Nanobody design against an ArsR family transcriptional regulator

The target is an ArsR family transcriptional regulator, with this sequence: MNKEDVSGLAGLFSGSIAKILDFLLIHKGFDYSKTEIAENSGVGYKTLFDNWDKLKRYGLVKETRTIGRATLYTINQNSPIVKALKKSQHEIMFYDAEIVAQEQVEKGIVLEIKREEVQV

The starting nanobody, numbered sequentially along its chain, is: EVQLLESGGGLVQPGGSLRLSCAASGRTSSIAILAWFRQAPGKERELVSEIYSNGIIDYADSVKGRFTISRDNSKNTLYLQMNSLKPEDTAVYYCNALLWEGSKNSLYWGQGTLVTVSS

Backbone model:
Amino acid sequence: MNKEDVSGLAGLFSGSIAKILDFLLIHKGFDYSKTEIAENSGVGYKTLFDNWDKLKRYGLVKETRTIGRATLYTINQNSPIVKALKKSQHEIMFYDAEIVAQEQVEKGIVLEIKREEVQV
Amino acid sequence: EVQLLESGGGLVQPGGSLRLSCAASGRTSSIAILAWFRQAPGKERELVSEIYSNGIIDYADSVKGRFTISRDNSKNTLYLQMNSLKPEDTAVYYCNALLWEGSKNSLYWGQGTLVTVSS
Repeated sequence: MNKEDVSGLAGLFSGSIAKILDFLLIHKGFDYSKTEIAENSGVGYKTLFDNWDKLKRYGLVKETRTIGRATLYTINQNSPIVKALKKSQHEIMFYDAEIVAQEQVEKGIVLEIKREEVQV
Repeated sequence: EVQLLESGGGLVQPGGSLRLSCAASGRTSSIAILAWFRQAPGKERELVSEIYSNGIIDYADSVKGRFTISRDNSKNTLYLQMNSLKPEDTAVYYCNALLWEGSKNSLYWGQGTLVTVSS
């Protein structure tokens, strides 16, 4: 089984901004209300509200549309800062996966690689 | 759980083409990102291309215009069409799936398929 639990930015950085960024980076191209971002990121709405100005300050999010009274936002894909954060998120996830694989070897667990069974 | 199985690697001359496939099975509805990575001998594994669940696609600069990622949701299969292959493209190519599961993320990897580009 080649499964590895990983964390992303939130594994290295404490705090709610890392959780918010992990959600938005993994779901780029979708837009969400602030309420939806808070819920999916696992942060409280007040915490999201308190940190929102910082996300705007660095151009990390952009408004897409308004539906009724809700404004929707997405990650700003064209930002050089966002591109660097995505690369960092990926490297952290990959590093976490490497640590898990090394721990499995140290426990003497022999990973059985399935050959062609997926086809049948 | 997700299982990934790559195929389509082989030996090809410079300028040639190959099409890699990755069959996904299991709980594929939770996949947020499908991707191809590659690792050349003595080098770090690098992202080649990725496709998000909403269809947004990213390519590494070194493969833009030559490689095309796509998927067929009816077959749960990810593809990488590789054209205008160069010796620098020689690597083991890995299929990768990132699942978003609330507060925890999971990566799944295939076994890899070898692509050799040599004259």

Every structure and binding outcome described here is predicted by computation, and none has been measured.

The first candidate carries Asn105Asp in the binder's CDR3, where the asparagine lies against target Val6 and pairs with it backbone to backbone. Predicted affinity goes down. No reliable binding pose emerges, so the new contacts cannot be read, though a negative charge may be unwelcome near the target's acidic Glu4 and Asp5. The starting sequence remains the working design.

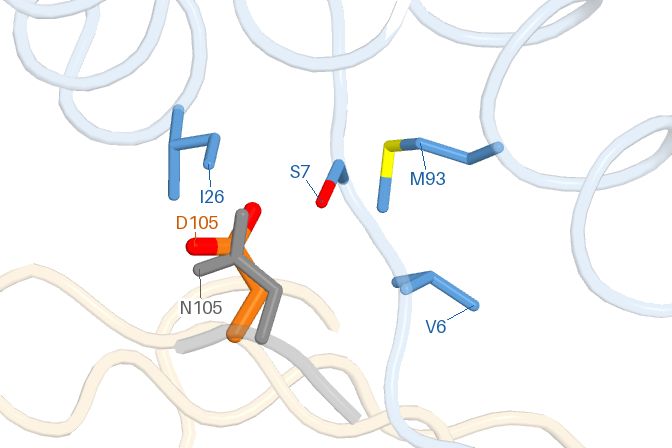
Asn105Asp beside target Val6, Ser7, Ile26 and Met93, with the old side chain in gray, the new one in orange and target residues in blue. In every panel, a dashed line is a polar contact in that particular model; a bond that most other predictions lack is treated as absent in the text.

The next candidate combines Ile56Ser in CDR2 with Leu98Asn in CDR3. The isoleucine rests on target Lys28, and the leucine on target Ile26 and Met93. Modelled binding improves, and both mutations enter the working design. The new residues only graze the target, but binder Ala32 now meets target His27, binder Ser53 meets target Phe30, and binder Trp100 hydrogen bonds to the target's Asn40 backbone. Binder Asn54 loses its bond to the target's Lys28 backbone. Trimming these side chains may let the loops settle better, although neither mutation can be credited alone.

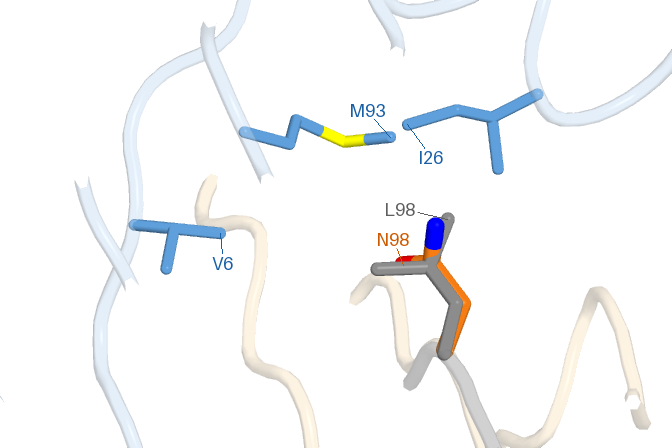
Leu98Asn with target Val6, Ile26 and Met93.

Ala32Thr enlarges the CDR1 residue that touches target His27. With this mutation, the binder is predicted to bind far more weakly than the working design. Threonine reaches target Ile26 as well as His27, but contacts from CDR2 drop away, as does the backbone pairing of binder Asn105 with target Val6. The branched side chain probably crowds a close fit, and alanine stays.

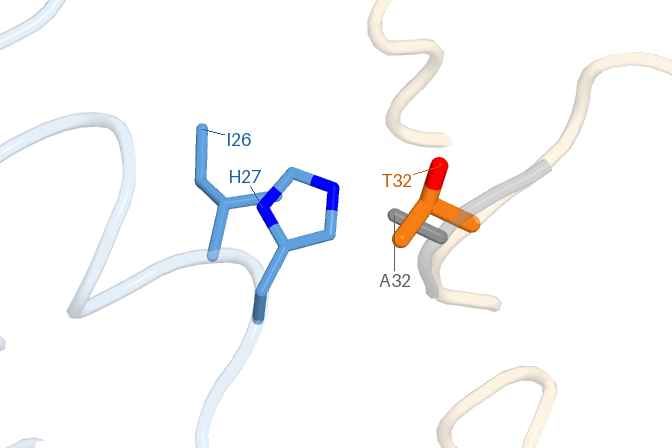
Ala32Thr with target Ile26 and His27.

Leu107Arg replaces a CDR3 leucine that touches target Val6 and makes a backbone hydrogen bond with target Glu4. Introducing it is expected to lower binding sharply. The arginine lies against target Met93 with no salt bridge, and the binder's contacts from Ala32 to target His27 and from Ser53 to target Phe30 are lost. An unpaired charge on a hydrophobic surface is a plausible cost.

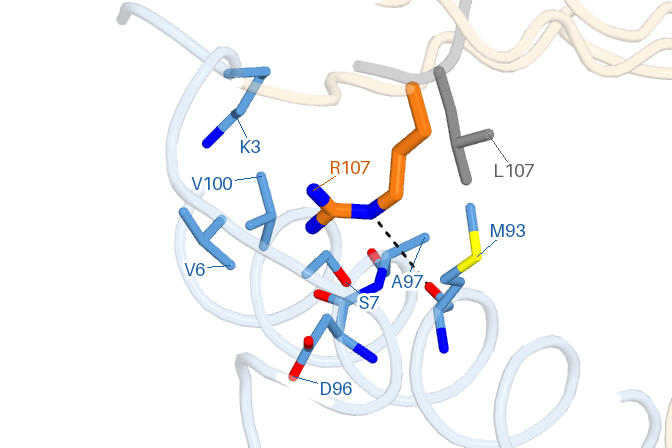
Leu107Arg with target Val6, Ser7, Met93 and Asp96.

Asn54Ser shortens a CDR2 residue that sits against target Gly29 and Phe30 and hydrogen bonds to the Gly29 backbone. The change increases the binder's computed affinity and is carried forward. Serine keeps both neighbors and bonds to the target's Lys28 backbone instead, while binder Trp109 gives up its backbone pairing with target Asn2. A short hydroxyl side chain seems to match the spacing of this target loop better than the longer amide.

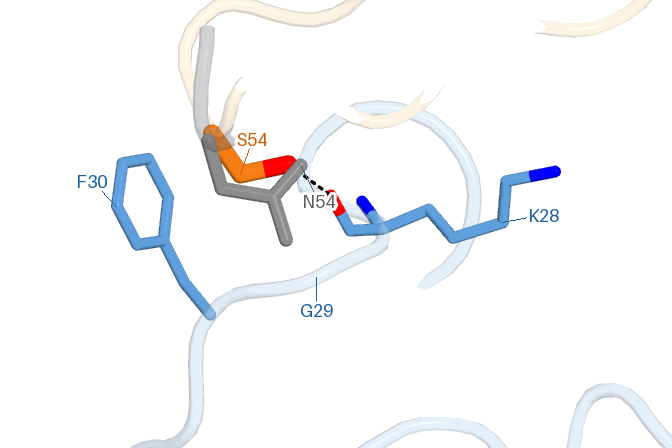
Asn54Ser with target Lys28, Gly29 and Phe30.

Ser53Thr and Ser54Pro come together in CDR2, where Ser53 brushes target Phe30 and Ser54 bonds to the target's Lys28 backbone. Predicted affinity falls steeply. Both new residues touch Phe30 and proline also covers target Gly29, but the hydrogen bond is gone. Proline cannot donate one and restricts the loop's shape, which makes it the likelier cause, though the pair is not separated.

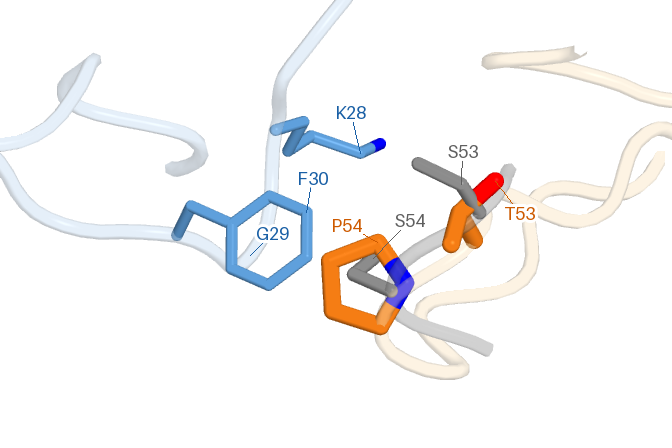
Ser53Thr and Ser54Pro with target Lys28, Gly29 and Phe30.

Asn105Arg alters a CDR3 residue that now only skims target Asp5 through Gly8, Ile26 and Met93. In the model, binding is impaired. Arginine forms a salt bridge with target Asp22, bonds to the target's Ser7 backbone and presses against Ile26 and Met93. These favorable-looking contacts do not explain the loss, but neither charge tried here has done as well as neutral asparagine.

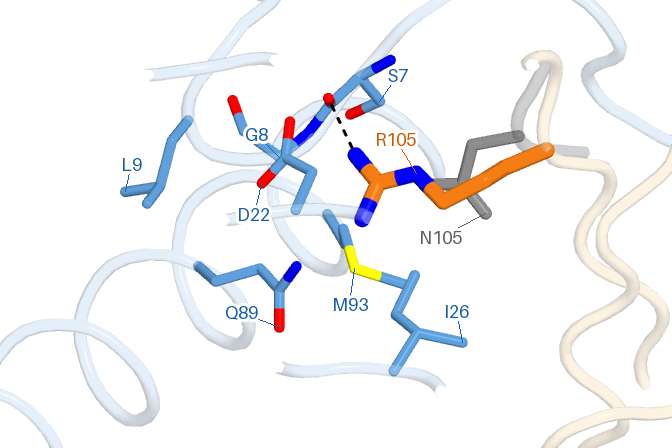
Asn105Arg with target Ser7, Asp22, Ile26 and Met93.

Another candidate pairs Ser54Leu in CDR2 with Asn98Phe in CDR3. The serine bonds to the target's Lys28 backbone, and the asparagine lightly touches target Ile26 and Met93. Carrying both, the binder is predicted to bind much less well than the working design. Leucine covers target Gly29 and Phe30 without the hydrogen bond, and phenylalanine fills in against Ile26 and Met93. The binder shifts, and its Ser103 loses its bonds to the target backbone at Asn40 and Gly42. Bulk at either site could be responsible.

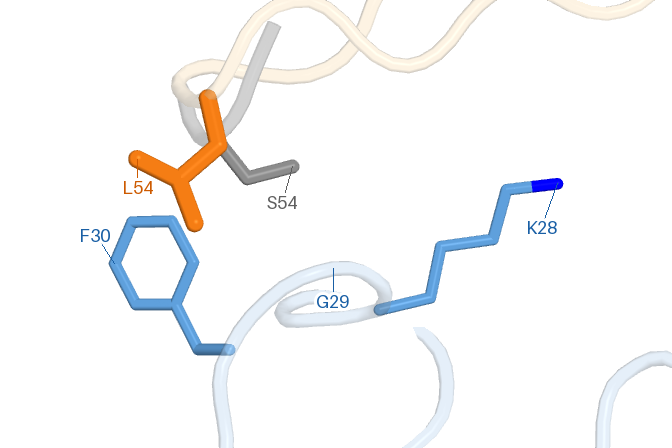
Ser54Leu with target Lys28, Gly29 and Phe30.

Trp100His changes the CDR3 tryptophan that spans target Asp22, Phe23, Ile26 and His27 and bonds to the target's Asn40 backbone. Introducing it is expected to weaken binding greatly. Histidine retains only Phe23 and His27, and nearby binder Ser103 also loses its bonds to the target backbone. The smaller ring apparently cannot both cover this helix and reach Asn40.

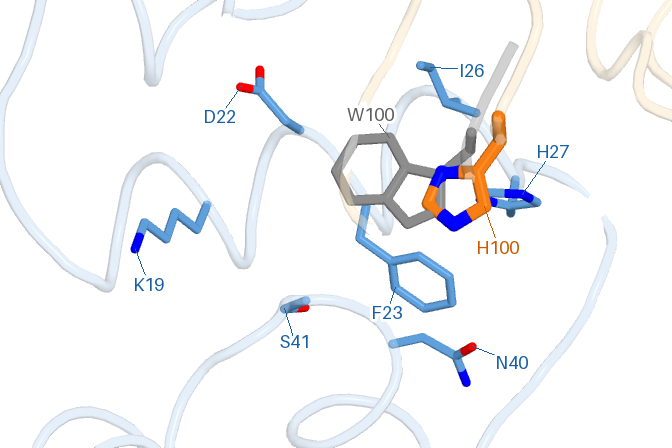
Trp100His with target Asp22, Phe23, Ile26, His27 and Asn40.

Ser53Trp puts a large ring in CDR2 where serine just reaches target Phe30. The change leaves computed affinity about the same. Tryptophan makes fuller contact with Phe30 to no evident benefit, suggesting a roomy position at the edge of the interface. The working design keeps serine.

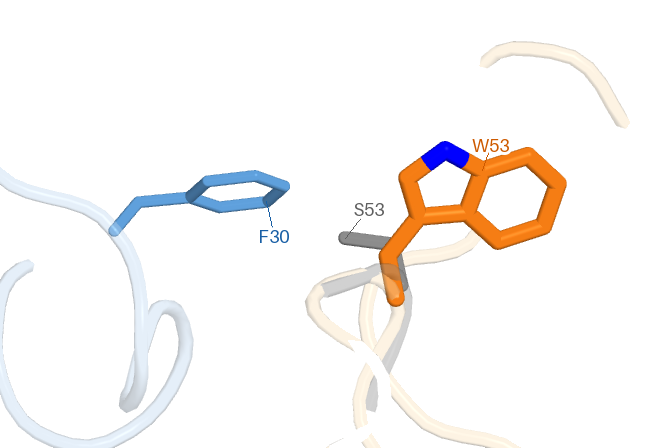
Ser53Trp with target Phe30.

Glu50Asp in CDR2 is tried with Leu107Ile in CDR3. The glutamate makes glancing contact with target Lys86 and His90, and the leucine by now rests on target Met93. Predicted affinity drops. Isoleucine keeps the Met93 contact and binder Asn98 closes on target Ile26, but aspartate makes no lasting contact with the target. Its shorter reach may matter, although isoleucine's branching could also contribute.

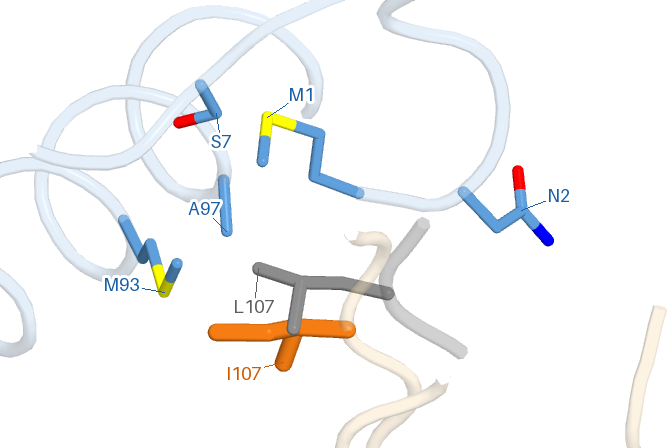
Leu107Ile with target Ser7, Met93 and Ala97.

Tyr52Arg replaces the CDR2 tyrosine that lies against target Ile26 and Lys28 and hydrogen bonds to target Lys86. Modelled binding is severely impaired. The binder adopts a different pose, with arginine touching target Tyr32, bonding to the target's Asp31 backbone and forming a salt bridge with target Glu36. Losing the ring and placing a positive charge near those lysines probably destabilizes the original arrangement.

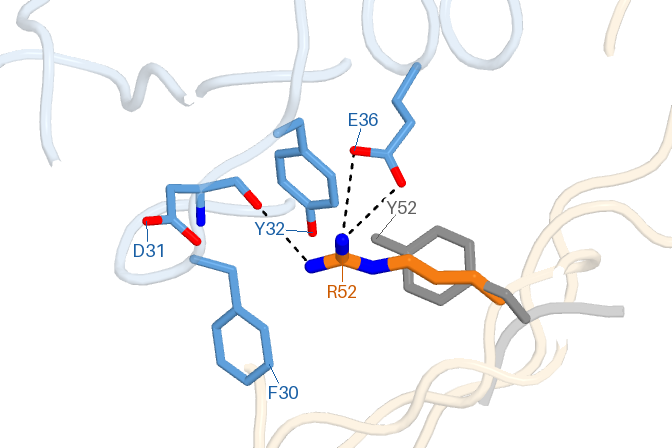
Tyr52Arg with target Asp31, Tyr32 and Glu36, the old binder overlaid on the new pose.

Ser54His in CDR2 is combined with Asn105Thr in CDR3. The serine bonds to the target's Lys28 backbone, while the asparagine sits loosely near target Val6, Ile26 and Met93. With both mutations, the binder is predicted to fall far behind the working design. Histidine preserves the hydrogen bond and adds contact with Lys28, and threonine settles against Val6 and Ile26. The contacts offer no clear explanation, and the loss cannot be assigned to either mutation.

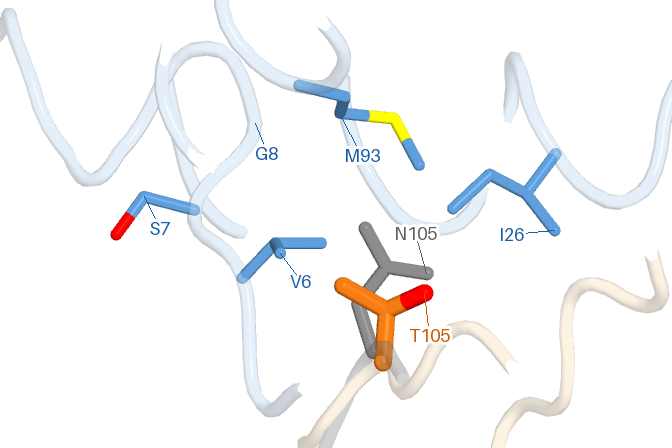
Asn105Thr with target Val6, Ile26 and Met93.

Ser54Gly removes the CDR2 side chain that fits against the target's Lys28 to Phe30 loop and bonds to its backbone. Introducing it is expected to lower binding. Glycine hardly meets that loop, and a new contact between binder Ser56 and target Lys28 does not compensate. Serine's value therefore seems to come from its hydroxyl as well as its small size.

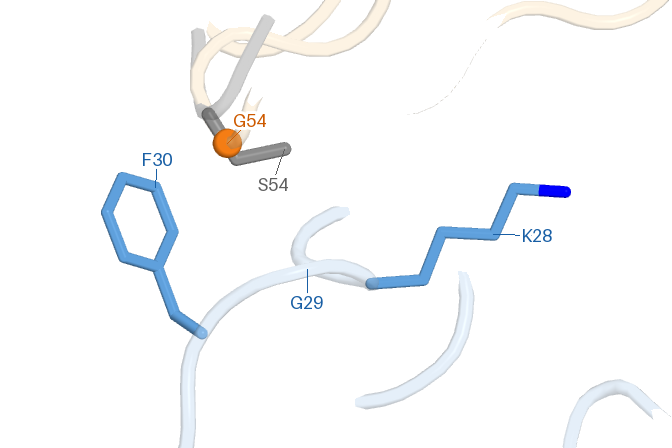
Ser54Gly with target Lys28, Gly29 and Phe30.

Tyr108His changes a CDR3 tyrosine that leans on target Lys3. The mutation does not appreciably alter computed affinity. Histidine holds no persistent contact with the target, so this touch near the target's N terminus probably contributes little. Tyrosine is retained.

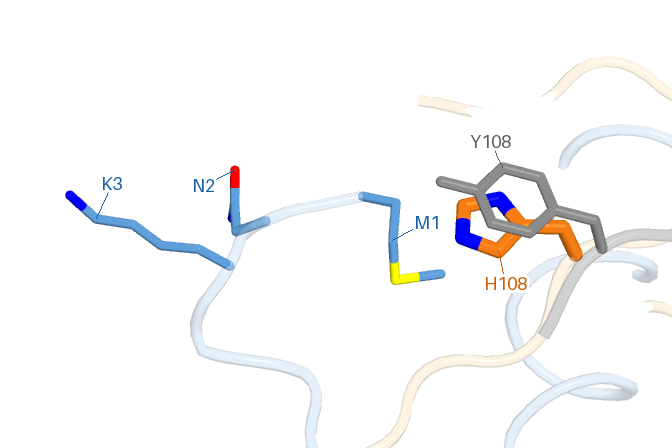
Tyr108His with target Met1, Asn2 and Lys3.

Leu107Tyr swaps the CDR3 leucine on target Met93 for an aromatic residue. Predicted affinity goes up, and the mutation joins the working design. Tyrosine keeps Met93, adds target Ser7 and hydrogen bonds to target Asp96. Binder Phe37 and Asn96 also close on Met93, and binder Ser103 meets target Ser41. A neutral ring with a polar tip seems to suit a hydrophobic patch bordered by an acid, where arginine offered length but made no such bond.

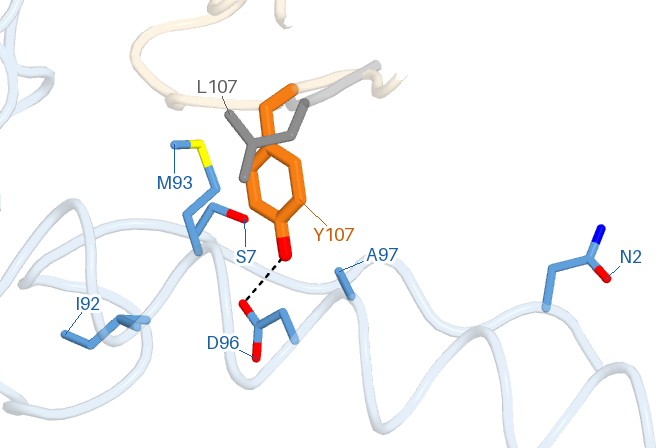
Leu107Tyr with target Ser7, Met93 and Asp96.

Trp100Glu puts an acid in place of the CDR3 ring that covers target Asp22, Phe23, Ile26 and His27 and bonds to the target's Asn40 backbone. In the model, binding is badly impaired. Glutamate reaches only His27, with which it hydrogen bonds. The pose moves, binder Glu50 loses a salt bridge with target Lys86, and binder Ser103 lets go of target Asn40 and Ser41. As with histidine, the lost ring surface is the likely cause, perhaps worsened by a charge near Asp22.

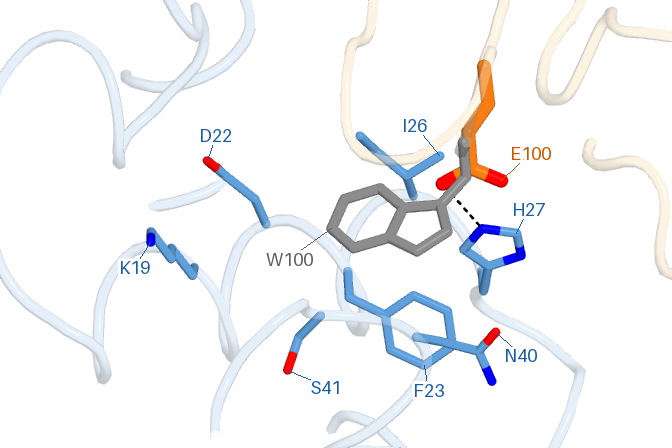
Trp100Glu with target Asp22, Phe23, Ile26, His27 and Asn40.

Ser53Val revisits the CDR2 serine at the fringe of target Phe30. Carrying it, the binder is predicted to bind about as well as the working design, which stays as it is. Valine sits more firmly on Phe30, again without benefit. Its resemblance to threonine strengthens the suspicion that proline caused the earlier loss with Ser53Thr and Ser54Pro.

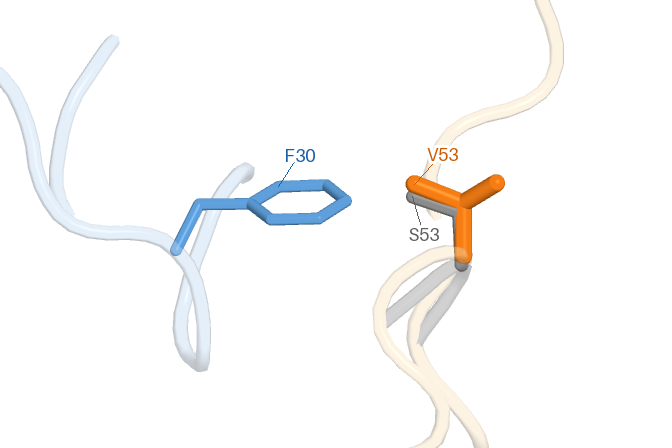
Ser53Val with target Phe30.

Tyr52Trp enlarges the CDR2 ring that contacts target Ile26 and Lys28 and bonds to target Lys86. Introducing it is expected to reduce binding sharply. Tryptophan bonds to the target's Leu25 backbone and touches target His27, Lys28 and Lys86, but gives up Ile26 and the Lys86 hydrogen bond. Farther away, binder Tyr107 loses its bond to target Asp96, and binder Trp109 leaves target Ala97. Together with the arginine result, this suggests that the site needs tyrosine's particular shape and hydroxyl.

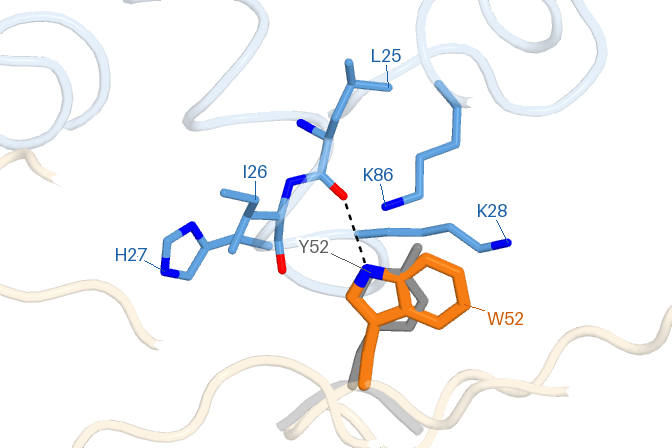
Tyr52Trp with target Leu25, Ile26, His27, Lys28 and Lys86.

The best design overall carries Asn54Ser, Ile56Ser, Leu98Asn and Leu107Tyr. It is predicted to bind far better than the starting nanobody, and its interface is modelled with confidence.

Its sequence is: EVQLLESGGGLVQPGGSLRLSCAASGRTSSIAILAWFRQAPGKERELVSEIYSSGSIDYADSVKGRFTISRDNSKNTLYLQMNSLKPEDTAVYYCNANLWEGSKNSYYWGQGTLVTVSS

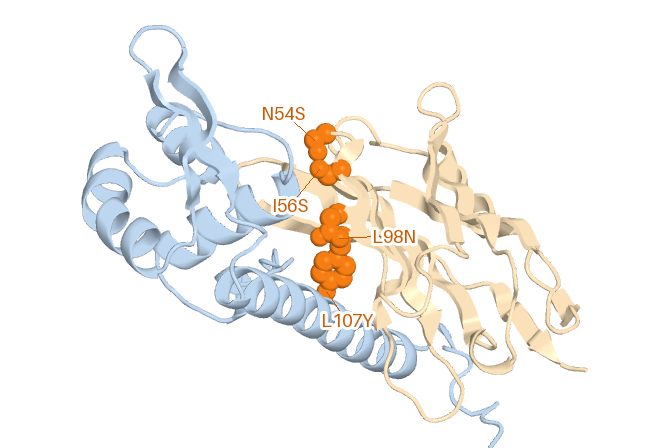
The final complex, with the target in pale blue, the binder in pale orange and the side chains that differ from the start as orange spheres.

The predictions favor a binder that covers the target's helix around Ile26 and the neighboring helix around Met93 with well-fitted aromatic residues. Binder position 100 wants tryptophan, spanning target Asp22 to His27 and reaching the Asn40 backbone. Position 52 wants tyrosine, against target Ile26 and Lys28 with a bond to Lys86. Position 107 also does best with tyrosine, linking target Met93 and Asp96. In the final model, binder Glu50 and Asp58 form salt bridges with target Lys86 and Lys28 respectively, and framework Phe37 and Trp109 cover target Met93 and Phe94, though none of these four is tested alone.

Around these anchors, the predictions favor small or neutral polar side chains in the binder: alanine at 32, serine at 54, asparagine at 105, and serine at 56 together with asparagine at 98. Positions 53 and 108 tolerate the substitutions tried but gain nothing from them. The changes to avoid are charged residues at 52, 100, 105 and 107, a smaller ring at 100, a larger ring at 52, branching at 32 and loss of the hydroxyl at 54. Bulk at 54 or 98 is also suspect, although that evidence comes only from paired mutations. Extra contacts are a poor guide on this target, since several candidates add them and still lose predicted affinity.